The target was a bacterial malonate decarboxylase acyl carrier protein: METLNFKYAATKKISNRAHVGVVGSGDLEVLMEPSNDNFATVVIRTRFDGYKEIWKNILDEFFSTNAVAASFEINDFGATPGMVSMRLFQALEVSENE

The starting binder was an antibody Fv: VH: QVQLQESGPGLVKPSETLSLTCTVSGGWLDSGFSDWGWIRQPPGKGLEWIGSIDHKGNTKYNPSLKSRVTISVDTSKNQFSLKMNSMTAADTAVYYCARIIVSRGGGGKGRRQAYVAYWGQGTLVTVSS VL: QSALTQPPSVSGAPGQRVAISCTGSSATISSKNKVHWYQQLPRTAPKLLIYGSKNRASGVPDRFSGSQSGTSASLVITGLQPEDEADYFCQSVDSNTNTLVFGTGTKVTVL

Backbone model:
């Protein structure tokens, strides 16, 4: 297991917290809460060591178009890059839903 | 997968102390979004929150139980525990350990949200002579 | 004592709609005190169904929906299925005591 930390500049505000996904094999849990600063802060807890560059690539792509000011906690149990992206977009949708 | 497993005695004599332990598998007790709690349910009745603890050891207790309840955490063993003194027949219940998702405060001014994301299977504790 | 009141039971035939109310106070249900819902199947632990008054937990069918208005919340099940027969509990945080409070529980019976 390893813990990864990422930070992105972000100014878009969100309205609601989000909690999506499951803590189970082949999936991930995403917890997301609005932030008062101008950053997206991401803490990743993952079952697999050595995948930091893959995580960076996924997050760089996501935040290039979705730079929301929020705190994220990601708890990964072996999700594919596609599942990670899907859960991130799902969390974003929930966070913007009033 | 995160799993919560209660362990401890199923039978306690009146006036004695209940001691339960919850083991967290796939663990990250140090999560900033989680408190770790105990909830009980008398047979055929509703749910009662007993108390919660964060990974730093800060506790909250149900005021009706506070005088006889202690919750503790051992991050090295990925465990948290319940101790309840002076047990009576009214304390006979299924006891659940719980992962409680809490607001971190960044966007949640004033009141905190808290809800139970994961429940243990529950363990029946009977108080009988 | 519970600060959240639910009807003791509701029933419906398969395919029908049932609604479960959860009635609180300004200290337990408000724009800042969201309501969460749990399903408890017979002889099992509760499981999270709805969080934040309206958001389904992962894996929960879209026939379950939640809403909140004033000091009350509602859980609605449409297209009622036999496997929906369970106890349902609402829950919030009491802002006066900073404690988790559960509703009195509702048994859903599928006829």
């Amino acid at each position: 297991m390893e813990t990864l930390n990422f930070k992105y500049a972000a100014t878009k505000k969100i309205s609601n917290r989000a909690h999506v996904g499951v803590v189970g094999s082949g999936d991930l849990e995403v917890l997301m809460e609005p932030s008062n600063d101008n950053f997206a802060t991401v803490v990743i807890r993952t079952r697999f060591d050595g995948y930091k560059e893959i995580w960076k690539n996924i997050l760089d792509e996501f935040f290039s178009t979705n730079a929301v000011a929020a705190s994220f906690e990601i708890n990964d149990f072996g999700a594919t890059p596609g599942m990670v992206s899907m859960r991130l977009f799902q969390a974003l949708e929930v966070s913007e839903n009033e | 997968q995160v799993q919560l497993q209660e362990s401890g005695p199923g039978l306690v004599k009146p006036s004695e102390t209940l001691s339960l332990t919850c083991t967290v598998s796939g663990g990250w007790l140090d999560s900033g979004f989680s408190d770790w709690g105990w909830i009980r349910q008398p047979p055929g009745k509703g749910l009662e929150w007993i108390g919660s603890i964060d990974h730093k050891g800060n506790t909250k207790y149900n005021p009706s139980l506070k005088s006889r309840v202690t919750i503790s955490v051992d991050t090295s063993k990925n465990q948290f525990s319940l101790k309840m003194n002076s047990m009576t027949a009214a304390d006979t219940a299924v006891y659940y350990c719980a992962r409680i998702i809490v607001s971190r405060g960044g966007g949640g001014k004033g009141r905190r949200q808290a809800y139970v994301a994961y429940w243990g299977q529950g363990t029946l504790v009977t108080v009988s002579s | 004592q519970s600060a959240l009141t639910q009807p003791p039971s509701v029933s419906g035939a398969p395919g029908q709609r049932v609604a479960i109310s959860c009635t609180g106070s300004s200290a337990t249900i408000s724009s800042k005190n969201k309501v969460h819902w749990y399903q408890q199947l017979p002889r099992t632990a509760p499981k999270l169904l709805i969080y934040g008054s309206k958001n389904r937990a992962s894996g929960v069918p879209d026939r379950f929906s939640g809403s909140q208005s004033g000091t009350s919340a509602s859980l609605v099940i449409t297209g009622l299925q036999p496997e929906d027969e369970a106890d349902y509990f609402c829950q919030s945080v009491d802002s006066n005591t900073n404690t988790l409070v559960f509703g009195t529980g509702t048994k859903v019976t599928v006829l």

Residues are numbered sequentially along each chain, without an antibody scheme. All structures and effects on binding were computed rather than measured, and may be mistaken.

The site spanned several strands and nearby loops of the target. In CDR-H1, heavy Trp28 lay against target Arg45, Asn75 and Phe77, and heavy Asp30 formed a salt bridge with that arginine. In CDR-H3, heavy Arg99 paired with target Glu29, while heavy Ile101 covered target His19 and Leu31. The light chain met the target around His19, Gly21 and Glu98. Each variant was built on the current lead, initially the starting design.

Heavy R99L+S103H+G108D was predicted to bind far worse than the start. Leucine could not reproduce the salt bridge from heavy Arg99 to target Glu29, whereas heavy Ser103 had only grazed the target and heavy Gly108 had made no lasting contact. The lost charge was a plausible cause, but the edits came together and the variant could not be placed reliably.

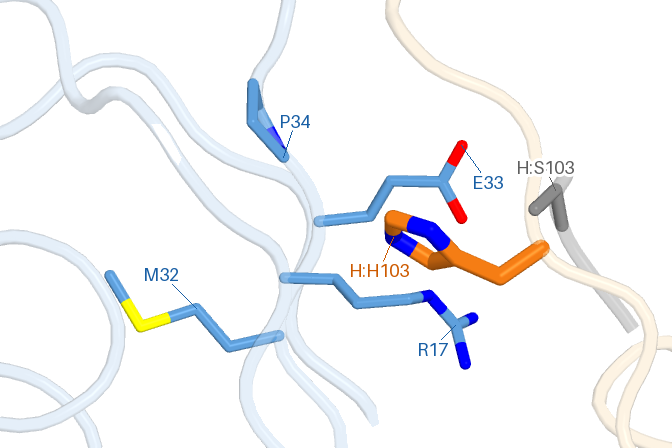
Heavy S103H is overlaid on the earlier pose, with the old side chain gray, the new one orange, and target Arg17, Met32, Glu33 and Pro34 blue. Only one of the repeated predictions is pictured each time, with dashes for its possible hydrogen bonds; the text follows the consensus of the predictions, so the two can differ.

Light S58L also ranked far lower. The small CDR-L2 serine had rested against target Gly21, where the absence of a side chain allows a close approach to the backbone. Leucine may have been too bulky for that spot, although no dependable model of the complex emerged to show it.

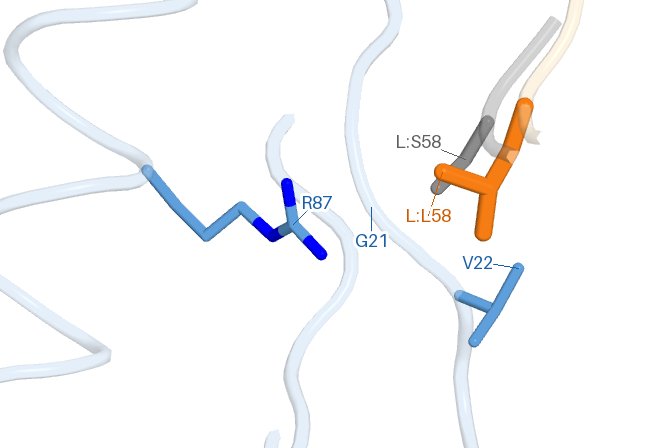
Light S58L is shown with target Gly21, Val22 and Arg87.

Far worse binding was predicted for heavy R99Y+G108V, both in CDR-H3. Tyrosine can donate a hydrogen bond, but it lacks the positive charge that had matched target Glu29. The binding geometry was uncertain, and reduced loop flexibility from replacing the glycine could also have contributed.

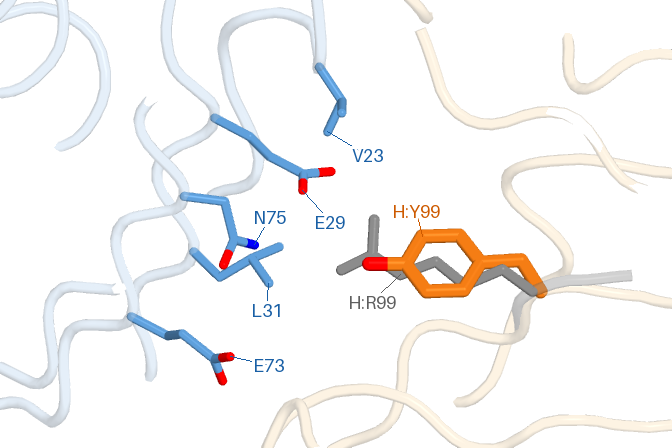
Heavy R99Y is shown with target Val23, Glu29, Leu31, Glu73 and Asn75.

The CDR-H1 variant heavy G27R+D30F ranked far lower than the start. Heavy Gly27 had made no stable contact, while heavy Asp30 had paired with target Arg45. Removing an acid and adding a base near that arginine probably spoiled the charge match, but the new contacts could not be established.

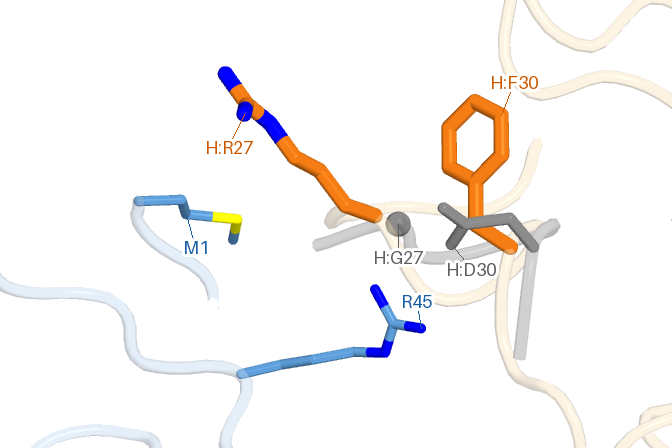
Heavy G27R+D30F is overlaid on the earlier pose beside target Met1 and Arg45.

Heavy G26Y was predicted to bind far better and became the current lead. This CDR-H1 glycine had only brushed target Phe77. The tyrosine packed against target Met1, Val23, Arg45, Asn75 and Phe77 and hydrogen-bonded to the backbone of Arg45 and Asp76. Its ring appeared to fill a partly nonpolar patch while its hydroxyl could satisfy backbone groups there. Heavy Trp28 gave up its contacts with target Arg45 and Phe77, and heavy Arg99 gained a salt bridge to target Glu73.

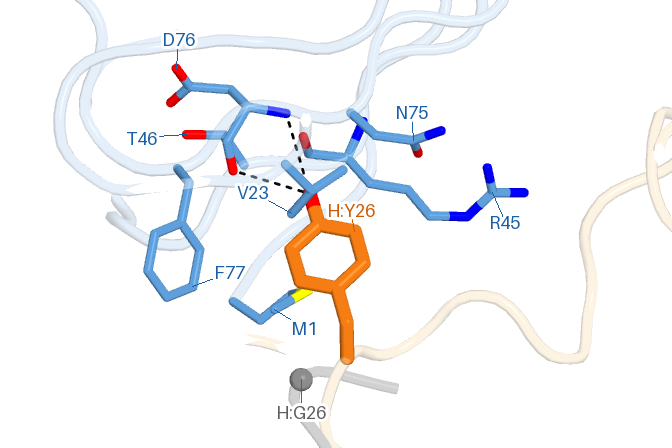
Heavy G26Y is shown with target Met1, Val23, Arg45, Asn75, Asp76 and Phe77.

Heavy S31D+Y115T + light Y51Q ranked far below the current lead. Heavy Ser31 had hydrogen-bonded to target Glu73, which an aspartate would be expected to repel. Both tyrosines had packed against target His19 and hydrogen-bonded to it, and neither replacement offered a ring. With no trustworthy placement of the variant, these possible costs could not be separated.

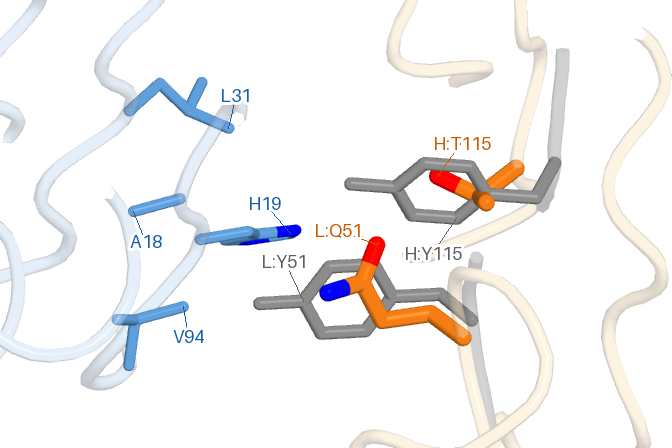
Light Y51Q and heavy Y115T are overlaid on the earlier pose near target Ala18, His19, Leu31 and Val94.

Heavy Y26G+G106K was predicted to bind far worse. The restored glycine scarcely reached target Val23 and Phe77, and the return of heavy Trp28 to target Arg45 and Phe77 apparently did not compensate. In CDR-H3, heavy Gly106 had skimmed target Glu33 and Pro34, and the lysine found no consistent partner.

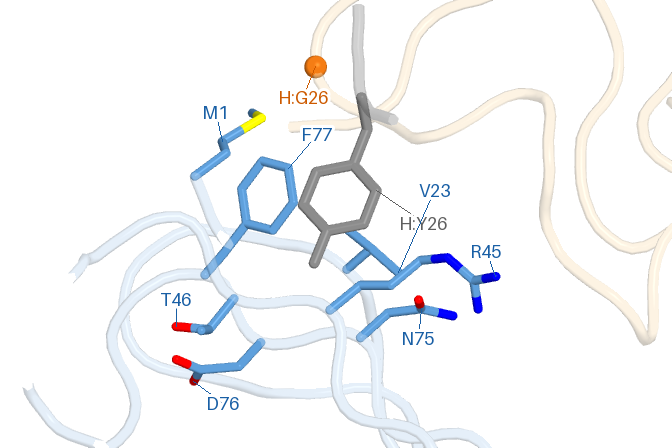
Heavy Y26G is shown with target Met1, Val23, Arg45, Asn75, Asp76 and Phe77.

With heavy S31A+R99L, the design ranked far lower. The edits removed the serine's hydrogen bond to target Glu73 and the arginine's salt bridges to target Glu29 and Glu73. The antibody adopted a different pose, with heavy Ala31 against target Lys7, Tyr8 and Phe39 and heavy Leu99 just reaching that phenylalanine. This suggested that polar partners for the acidic patch helped to set the original orientation.

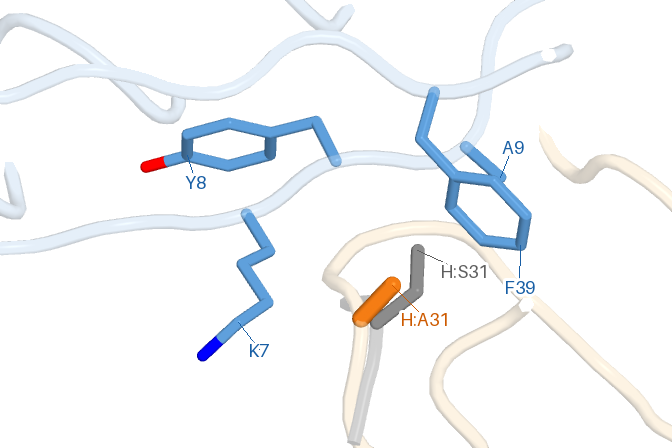
Heavy S31A is shown near target Lys7, Tyr8, Ala9 and Phe39, with the earlier binder overlaid on the new pose.

Predicted binding was far worse for heavy Y26D. Aspartate kept contact with target Phe77 but lost the rest of the tyrosine's packing and its hydrogen bonds to the target backbone. A short, charged side chain seemed unable to span this patch and would be costly to bury there.

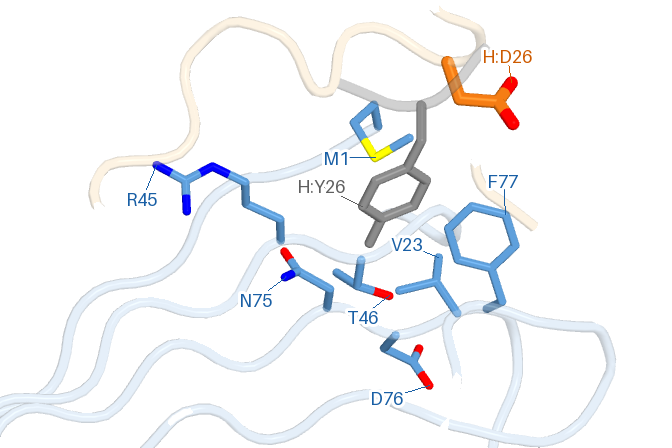
Heavy Y26D is shown with target Met1, Val23, Arg45, Asn75, Asp76 and Phe77.

Heavy G32K + light Y51H ranked higher, and both edits were carried forward. In CDR-H1, the glycine had made only marginal contact with target Glu73, whereas the lysine hydrogen-bonded to target Ser71. Its charge may also have suited this acidic region. The light framework histidine still lay against target His19, though without the tyrosine's hydrogen bond to that residue's backbone. Neither edit was tested alone, so the gain belonged to the pair.

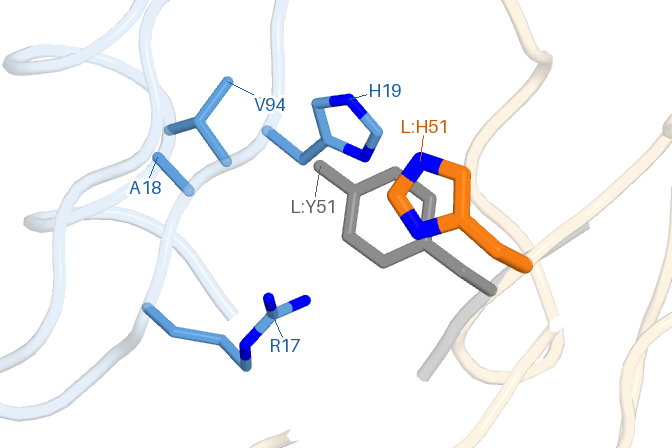
Light Y51H is shown with target Arg17, Ala18, His19 and Val94.

Heavy Y26G, made alone on the current lead, was predicted to bind far worse. The tyrosine's packing and hydrogen bonds gave way to a faint contact with target Met1, and heavy Val2 lost contact with target Phe77. This reversion isolated the tyrosine and indicated that it still mattered alongside the newer edits.

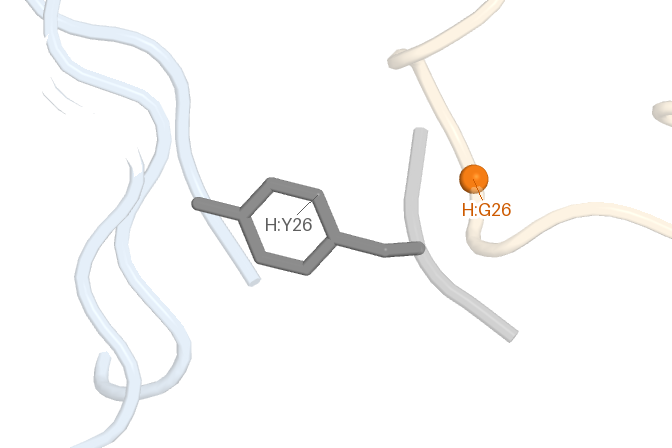
Heavy Y26G is shown with the earlier binder overlaid on the new pose and no target residue close enough to draw.

Heavy Y118L ranked lower. At the end of CDR-H3, the tyrosine had touched target Val22 and hydrogen-bonded to the backbone of target Val23. Leucine, shorter and without a hydroxyl, held no regular contact. Other interactions also lapsed, including the salt bridge from heavy Arg99 to target Glu73, so the tyrosine may have helped to seat its neighbors.

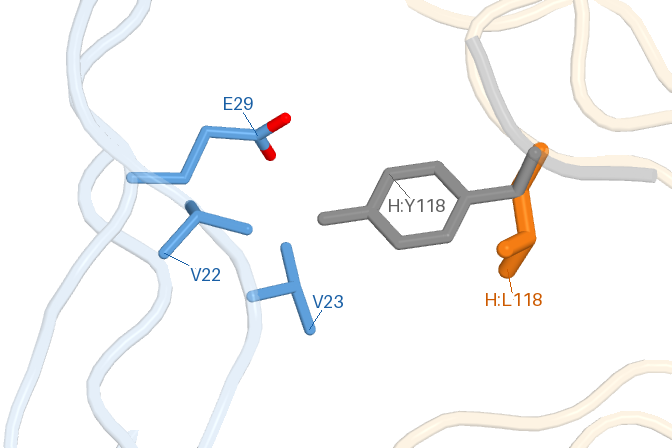
Heavy Y118L is shown with target Val22, Val23 and Glu29.

For heavy I101L, the prediction was far worse binding. Both isoleucine and leucine packed against target His19 and Leu31, so the contacts did not explain the result. Branching closer to the backbone may have given isoleucine a better fit or steadied CDR-H3.

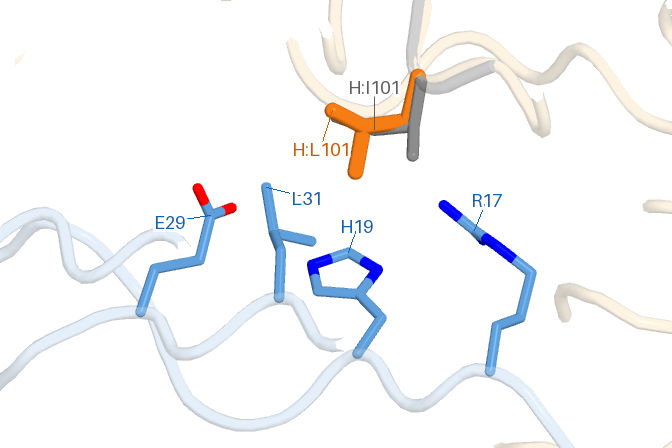
Heavy I101L is shown with target Arg17, His19, Glu29 and Leu31.

Heavy Y26G+G107N + light H51Y ranked far lower. Light Tyr51 recovered its hydrogen bond to the backbone of target His19, but heavy Gly26 again left its patch nearly empty. Heavy Asn107 lost the glycine's backbone hydrogen bond with target Pro34 and only grazed target Asn36. The outcome agreed with the earlier removals of heavy Tyr26, though each edit's share was unknown.

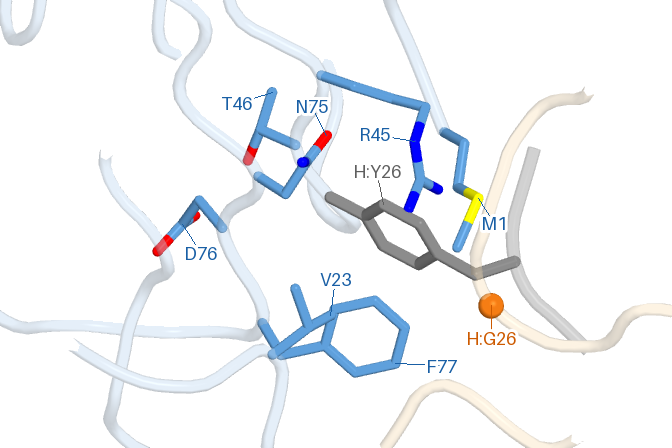
Heavy Y26G is shown among target Met1, Val23, Arg45, Asn75, Asp76 and Phe77.

Heavy K60Y+R104L+Q113L was predicted to bind better and became the current lead. In CDR-H3, heavy Leu104 kept the arginine's backbone hydrogen bond to target Glu33 and added packing against it. Heavy Leu113 settled against target Arg17, which glutamine had hardly reached. Charged side chains have nonpolar stems, and the leucines may have exploited them. Heavy position 60, in CDR-H2, made no persistent contact before or after. The combination gained despite losing hydrogen bonds from heavy Lys32 to target Ser71 and from heavy Tyr115 to target Arg17.

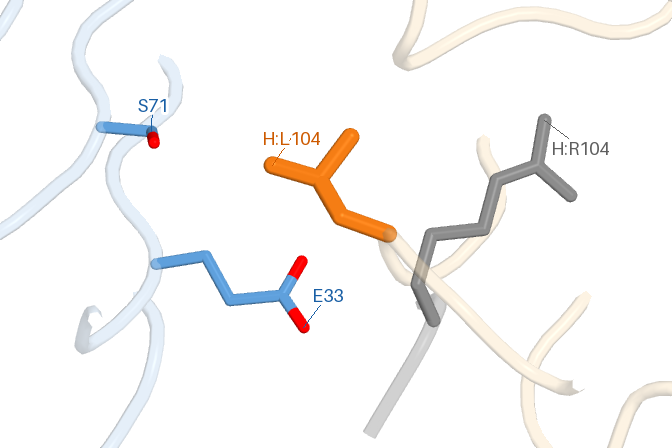
Heavy R104L is shown with target Glu33 and Ser71.

Heavy G27K+F33I+L113I ranked far below the current lead. Heavy Ile33 retained the phenylalanine's contacts with target Leu31 and Glu73 but no longer reached Glu33. Heavy Lys27 gained packing against target Met1 and a backbone hydrogen bond to target Arg45, and heavy Ile113 stayed on target Arg17. Loss of the broad aromatic ring was one possible cause, but the contacts accounted poorly for so large a drop.

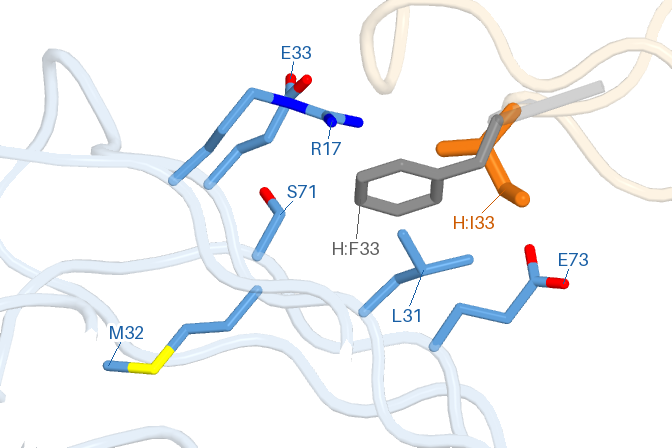
Heavy F33I is shown with target Arg17, Leu31, Met32, Glu33, Ser71 and Glu73.

Heavy W28M+L104F+Y115S was predicted to bind far worse. Heavy Met28 kept the tryptophan's contact with target Asn75 but lost Val23, heavy Phe104 no longer held target Glu33, and heavy Ser115 lost the packing and hydrogen bond at target His19. Heavy Tyr26 also slipped from target Arg45 and Asn75. The losses were spread across the site and could not be assigned to one edit.

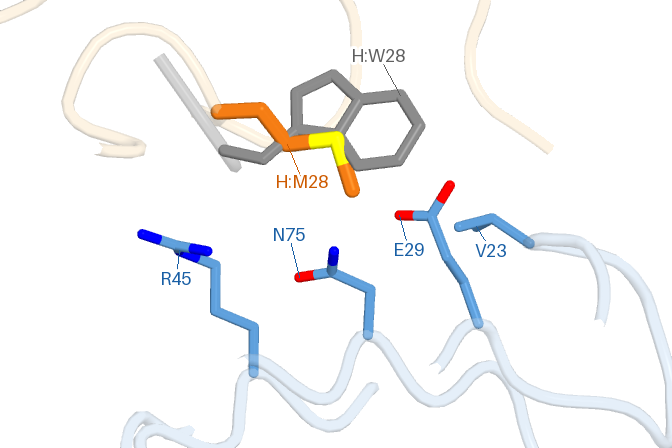
Heavy W28M is shown with target Val23, Glu29, Arg45 and Asn75.

The best design overall carried heavy G26Y+G32K+K60Y+R104L+Q113L + light Y51H. It was predicted to bind far better than the start, and its interface was modelled with confidence.

Its sequence was: VH: QVQLQESGPGLVKPSETLSLTCTVSYGWLDSKFSDWGWIRQPPGKGLEWIGSIDHKGNTYYNPSLKSRVTISVDTSKNQFSLKMNSMTAADTAVYYCARIIVSLGGGGKGRRLAYVAYWGQGTLVTVSS VL: QSALTQPPSVSGAPGQRVAISCTGSSATISSKNKVHWYQQLPRTAPKLLIHGSKNRASGVPDRFSGSQSGTSASLVITGLQPEDEADYFCQSVDSNTNTLVFGTGTKVTVL

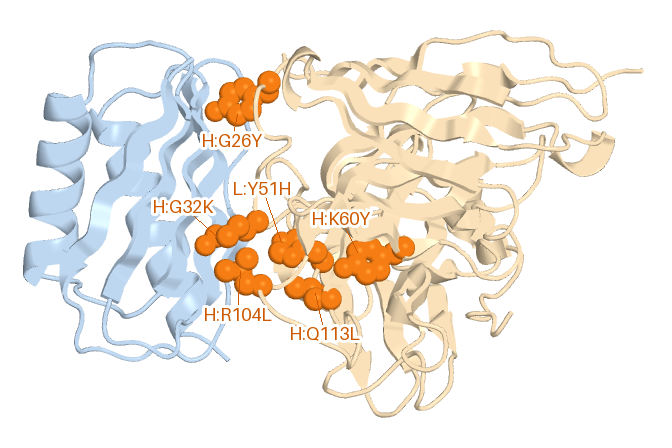
The final complex is shown with the target pale blue, the binder pale orange and the side chains that differ from the start as orange spheres.

The predictions most clearly favored tyrosine at heavy position 26, where it could cover the target patch around Val23 and Phe77 and hydrogen-bond to the backbone of Arg45 and Asp76. Single edits also supported isoleucine at heavy 101 over target His19 and Leu31, tyrosine at heavy 118 beside the target Val23 backbone, and a small serine at light 58 against target Gly21.

Less directly, combined edits favored heavy Arg99 and Ser31 facing the acidic patch of target Glu29 and Glu73, and heavy Asp30 facing target Arg45. They also pointed to aromatic rings at heavy 28, 33 and 115, and to leucines at heavy 104 and 113 against target Glu33 and Arg17. The predictions disfavored glycine or aspartate at heavy 26, added bulk at light 58, and combinations that removed salt bridges or the rings around target His19. Even the conservative exchange of isoleucine for leucine at heavy 101 was one to avoid.